# Design review: a minibinder against a bacterial non-ribosomal peptide synthase

The target is a bacterial non-ribosomal peptide synthase, possibly a single domain of it.

Target sequence: MPSIPSAESLSGWLSSRIAAYVQREPGEIRADVPLAEYGLDSVYALTLAGDLEDHLGLPLDPTLMWDHPTIAGLTQALIQVLSAAA

Starting binder sequence: SLKRVKELREIKKEVIEYLEKKGFKVEDDKAIVIYLSENEAVLVDIRLRKDGKFVILVLKIREKEDGSFEELRFERVKIKNADEAIKKIEEFL

All structures and changes in binding described here come from computational prediction, with no laboratory measurement.

## The surface around target S42 and W66

The first variant makes F69P in the binder's fifth strand, where phenylalanine rests against target S42. It is a better predicted binder and becomes the running best. Proline keeps S42 and also meets target W66, so added nonpolar contact with the indole may explain the gain.

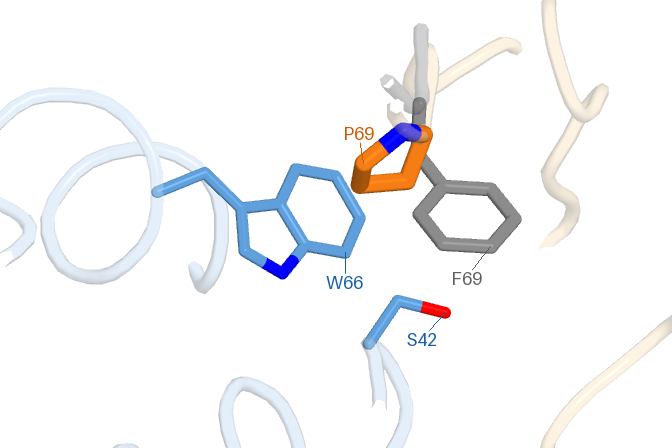
Binder mutation F69P beside target S42 and W66, with the old side chain gray, the new one orange and target residues blue. Dashes in these pictures mark polar contacts in a single prediction; the text goes by what most predictions agree on, which may be fewer bonds.

L43R/P69I/E71Y/R76Q replaces binder residues that touch, respectively, target V43; S42 and W66; T63; and E53, P59 and L60. Predicted binding is far weaker. The variant cannot be placed reliably on the target, and no single mutation can be blamed.

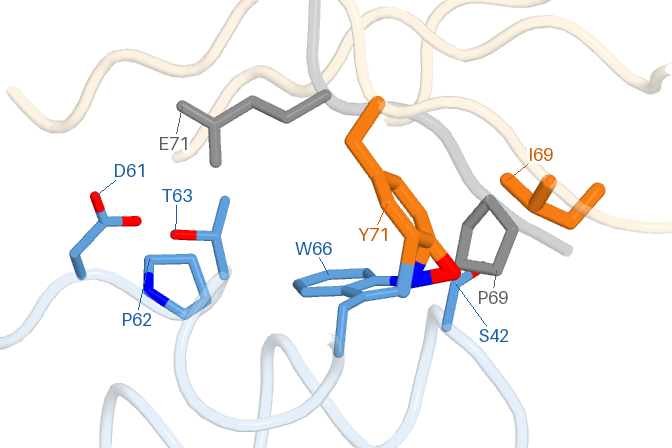
Binder mutations E71Y and P69I with target S42, D61, P62, T63 and W66.

## The helix from target L46 to D54 and the neighboring patch

R47L changes a third-strand arginine that forms salt bridges with target D51 and D54, lies over G50 and hydrogen-bonds to the T47 backbone. The variant is far inferior by the score. Leucine retains only the G50 contact, and binder R76 loses its bond to the target L60 backbone. A new salt bridge from binder R49 to target E53 apparently cannot replace the lost polar network.

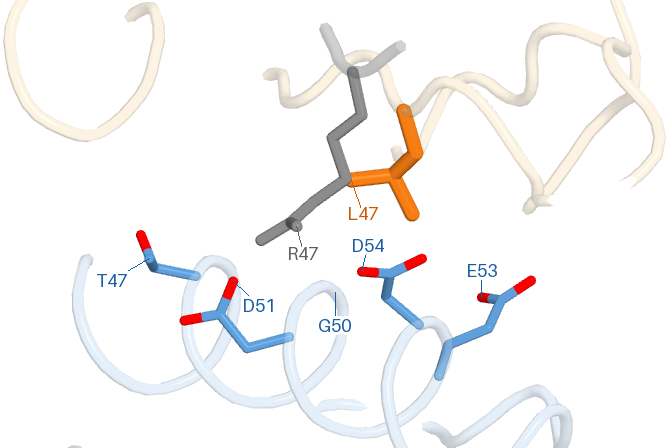
Binder mutation R47L with target T47, G50, D51, E53 and D54.

F74N replaces a fifth-strand ring that sits against target L46, D61 and P62. This is a much poorer predicted binder. Asparagine only grazes D61 and P62, although binder E71 gains a hydrogen bond to target T63. The small polar side chain probably leaves a hydrophobic patch uncovered.

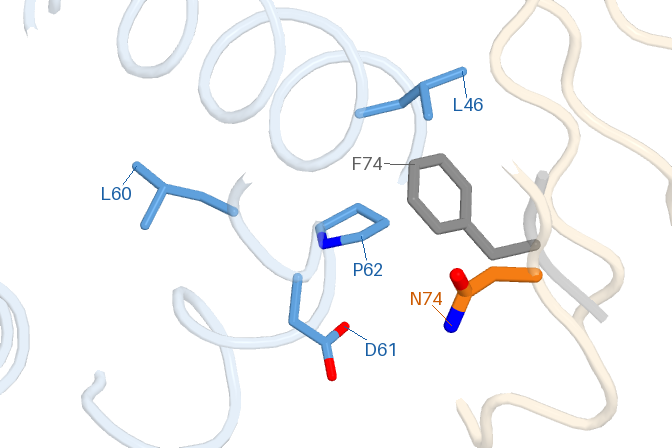
Binder mutation F74N with target L46, L60, D61 and P62.

On the same strand, E71I removes a glutamate that touches target T63 and sits near the similarly charged D61. Predicted binding is much weaker than for the running best. Isoleucine contacts target T63 and W66, but binder L59 loses target P62 and binder F74 loses target D61. Disturbed packing nearby may outweigh any relief of charge repulsion.

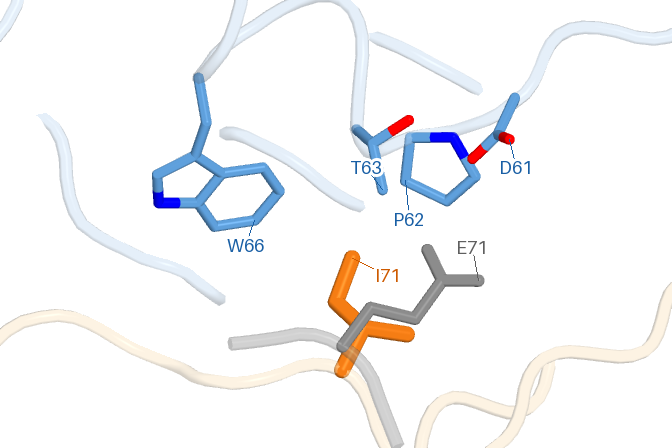
Binder mutation E71I with target D61, P62, T63 and W66.

R76W alters a fifth-strand arginine that pairs with target E53, leans on P59 and hydrogen-bonds to the L60 backbone. By the score, it is far inferior. The binder adopts a different pose, with the tryptophan against target T63 and W66, which suggests that arginine's polar contacts help set the orientation.

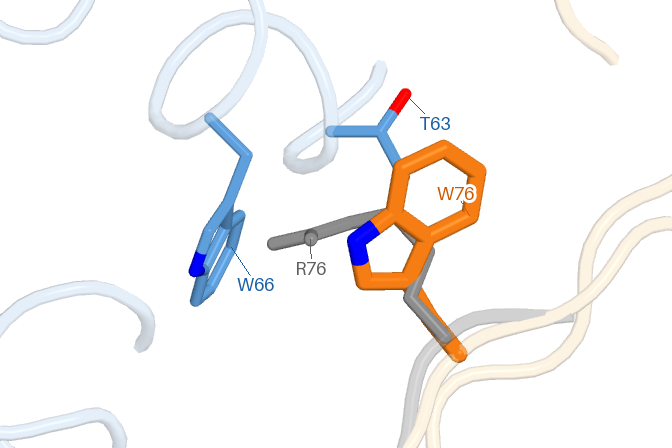
Binder mutation R76W near target T63 and W66, with the old binder superimposed on the new pose.

D45W enlarges a third-strand residue that touches target L46. The result is a far poorer predicted binder. Tryptophan reaches target L46, T47 and G50, but binder R47 loses its bond to the T47 backbone and binder K30 leaves target Y21. The ring probably crowds its neighbors out of position.

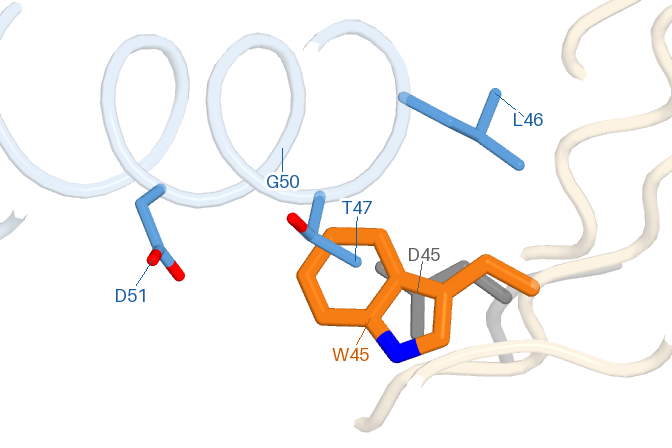
Binder mutation D45W with target L46, T47, G50 and D51.

R47K keeps the positive charge at the position that bridges target D51 and D54 and bonds to T47. Predicted binding is weaker. Lysine preserves the T47 bond, G50 contact and D51 salt bridge but misses D54, which binder R49 and K50 now contact. The loss is smaller than with leucine, suggesting that charge does part of the work and arginine's broad guanidinium group adds the ability to span both aspartates.

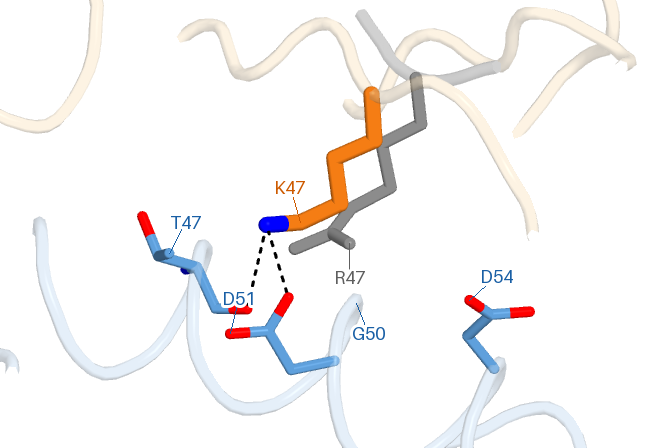
Binder mutation R47K with target T47, G50, D51 and D54.

## The binder's loops and the surface near target T47

E38K reverses the charge of a binder loop residue with no consistent target contact. It is superior by the score and joins F69P in the running best. Lysine makes no lasting contact either, but binder K30 gains a backbone hydrogen bond to target T47, and binder V33 meets target V43. The effect seems indirect, perhaps through charge complementarity with the acidic target, and the contacts do not establish its cause.

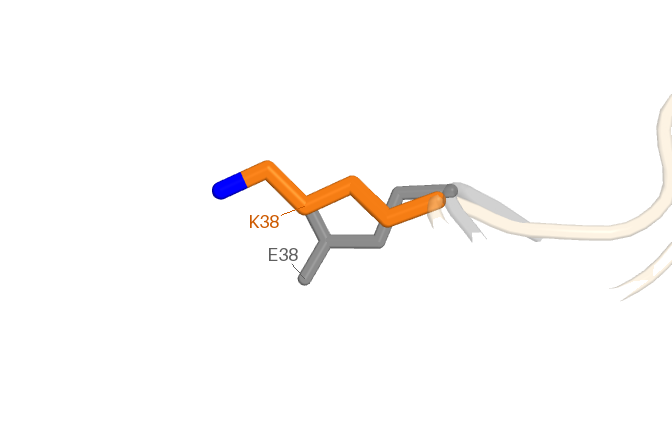
Binder mutation E38K, with no target residue near enough to be drawn.

D45Y puts tyrosine in place of the aspartate beside target L46. Predicted binding becomes far weaker. Tyrosine touches target L46 and T47 and hydrogen-bonds to D51, yet binder K30 and R47 both lose their bonds to T47, and binder V33 separates from target V43. As with tryptophan, a large ring here seems to cost more than it adds.

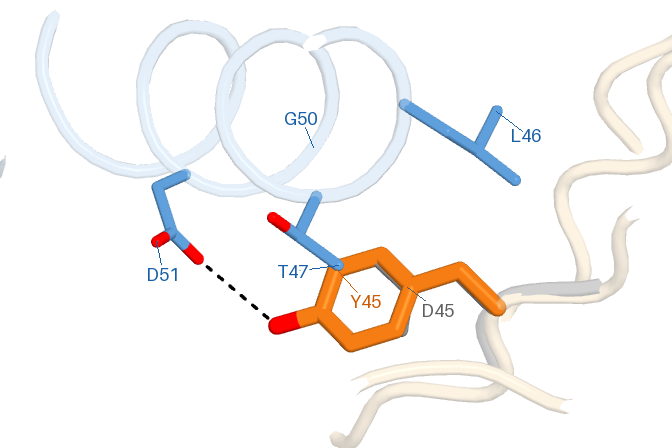
Binder mutation D45Y with target L46, T47, G50 and D51.

D29R/K30L/L43F/K50P changes three loop residues and one in the third strand. Beforehand, binder D29 has no consistent contact, K30 touches target Y21 and bonds to T47, L43 rests on target V43 and L46, and K50 grazes target D54. The combination is a better predicted binder, and all four mutations enter the running best.

Binder R29 now forms a salt bridge with target D41, while L30 adds target Y44 to its position's earlier contacts. Binder F43 covers target S42 and V43, and P50 settles against target D54. The new charge pair and added nonpolar packing are both plausible contributors, but their effects cannot be separated.

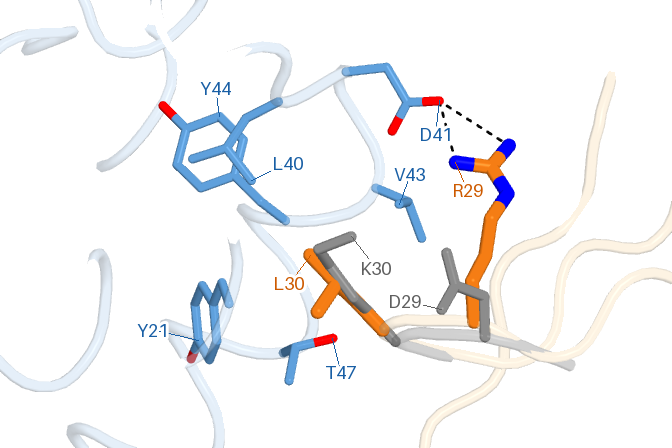
Binder mutations K30L and D29R with target Y21, L40, D41, V43, Y44 and T47.

## The strands facing target L46 and P62

In D45V/R49Y/P69K/F74I, the outgoing binder residues contact, in order, target L46; E53 and D54 through salt bridges; S42 and W66; and L46, D61 and P62. The variant is far inferior by the score. No dependable pose emerges, so the combined loss of charge pairing and ring packing is only a possible explanation.

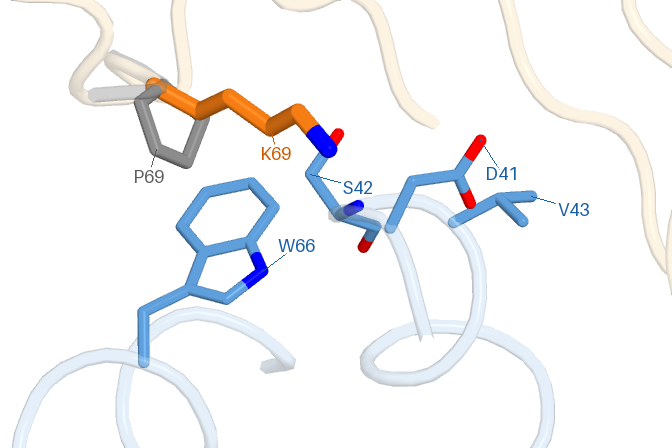
Binder mutation P69K near target D41, S42, V43 and W66, with the variant superimposed on the earlier design's pose.

E71I returns on the updated running best, where the glutamate still touches target T63 near D61. Predicted binding is again weaker. Isoleucine reaches target T63 and W66, while binder I61 loses W66 and binder F74 loses D61. In both backgrounds, its added contact appears to come at its neighbors' expense.

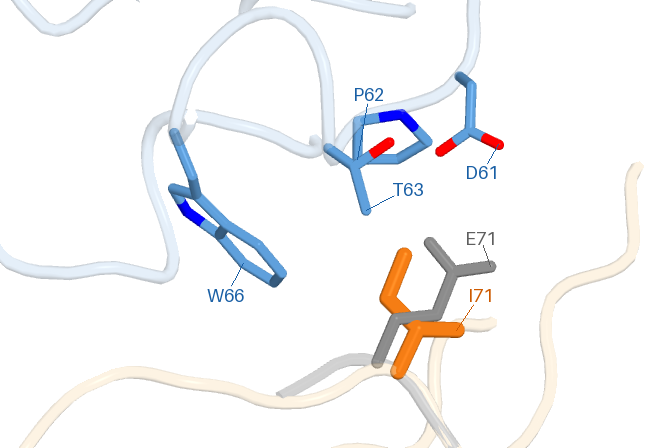
Binder mutation E71I beside target D61, P62, T63 and W66.

F74H puts a smaller, more polar ring at the position covering target L46, D61 and P62. It makes a poorer predicted binder. Histidine keeps only P62. Both histidine and asparagine lose L46, which suggests that the site favors a hydrophobic group wide enough to span the patch.

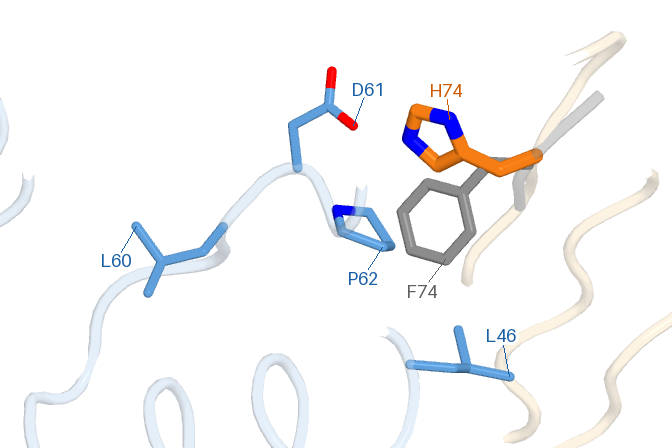
Binder mutation F74H with target L46, L60, D61 and P62.

F43Y/D45S/R47S/L59K alters the third and fourth strands. Binder F43 touches target S42 and V43, D45 touches target L46, R47 engages target T47, G50, D51 and D54, and L59 lies against target L46, P62 and W66. Predicted binding is far weaker, and the placement is too uncertain to assign contacts. Removing the arginine fits the earlier losses at that position, and a lysine facing nonpolar residues may also hurt, but neither is isolated here.

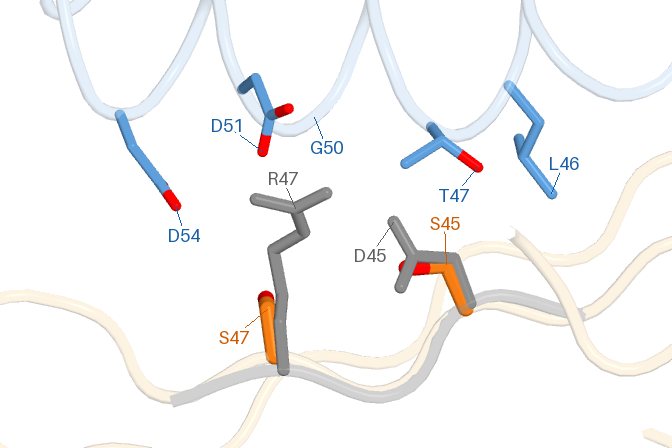
Binder mutations R47S and D45S near target L46, T47, G50, D51 and D54, with the variant overlaid on the earlier design's pose.

V44L lengthens a third-strand residue that only brushes target L46. Predicted binding is essentially unchanged, and the running best keeps valine. Leucine makes the same marginal contact, probably because this position faces the opposite side of the sheet from binder residues 43 and 45.

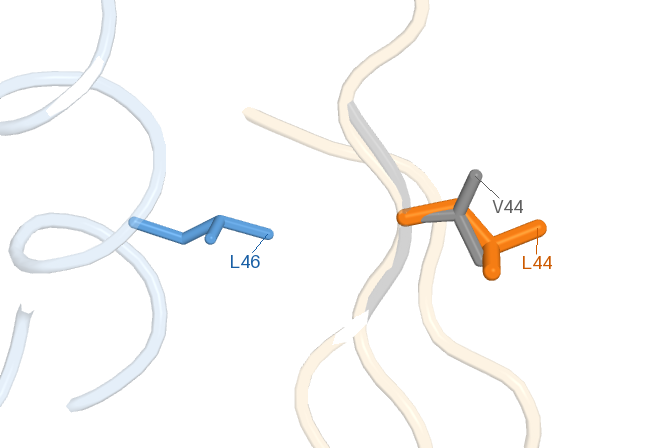
Binder mutation V44L with target L46.

## The aromatic edge at target Y21 and Y44

L30F changes the loop leucine that lies against target Y21 and Y44 and makes a backbone hydrogen bond to T47. The variant is inferior by the score. Phenylalanine keeps Y21 and the bond but exchanges Y44 for target L40 and V43, suggesting that leucine fits the two tyrosines more closely.

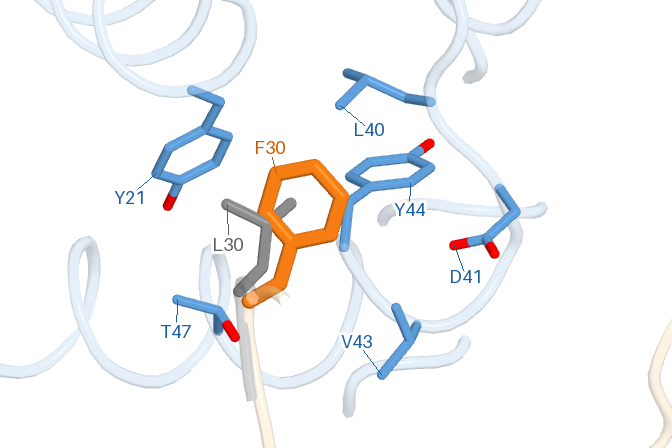
Binder mutation L30F with target Y21, L40, D41, V43, Y44 and T47.

## The whole interface

The overall best design carries D29R/K30L/E38K/L43F/K50P/F69P. It is a far better predicted binder than the start, with a confidently modelled interface.

Final binder sequence: SLKRVKELREIKKEVIEYLEKKGFKVEDRLAIVIYLSKNEAVFVDIRLRPDGKFVILVLKIREKEDGSPEELRFERVKIKNADEAIKKIEEFL

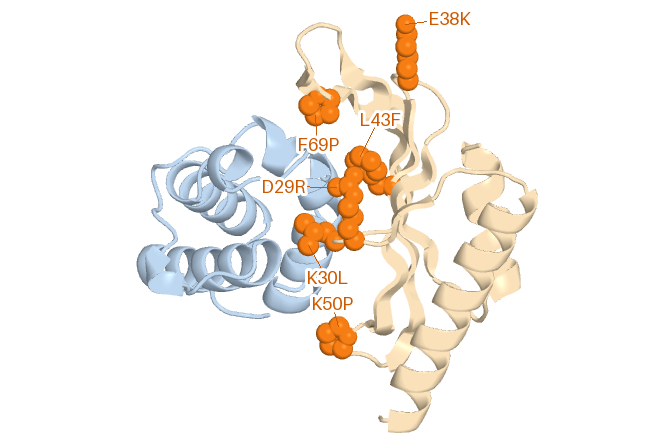
The final complex, with the target pale blue, the binder pale orange and side chains that differ from the start as orange spheres.

The predictions favor a nonpolar center bordered by arginines. Binder L57, L59, I61 and F74 cover target L46, P62 and W66, with phenylalanine preferred over the polar replacements at 74 and proline over phenylalanine at 69. Binder R47 and R76 combine salt bridges to target D51, D54 and E53 with hydrogen bonds to the target backbone, and binder R49 adds further charge pairing. Binder R29, L30, F43 and P50 are favored as a group, and K38 helps without steady contact.

The changes to avoid, by these predictions, are bulky rings at binder positions 30, 45 and 76, leucine or even lysine at 47, and isoleucine in place of E71. Several of these make new contacts of their own, but appear to displace more valuable ones, particularly the hydrogen bonds to target T47 and the packing around target D61 and P62.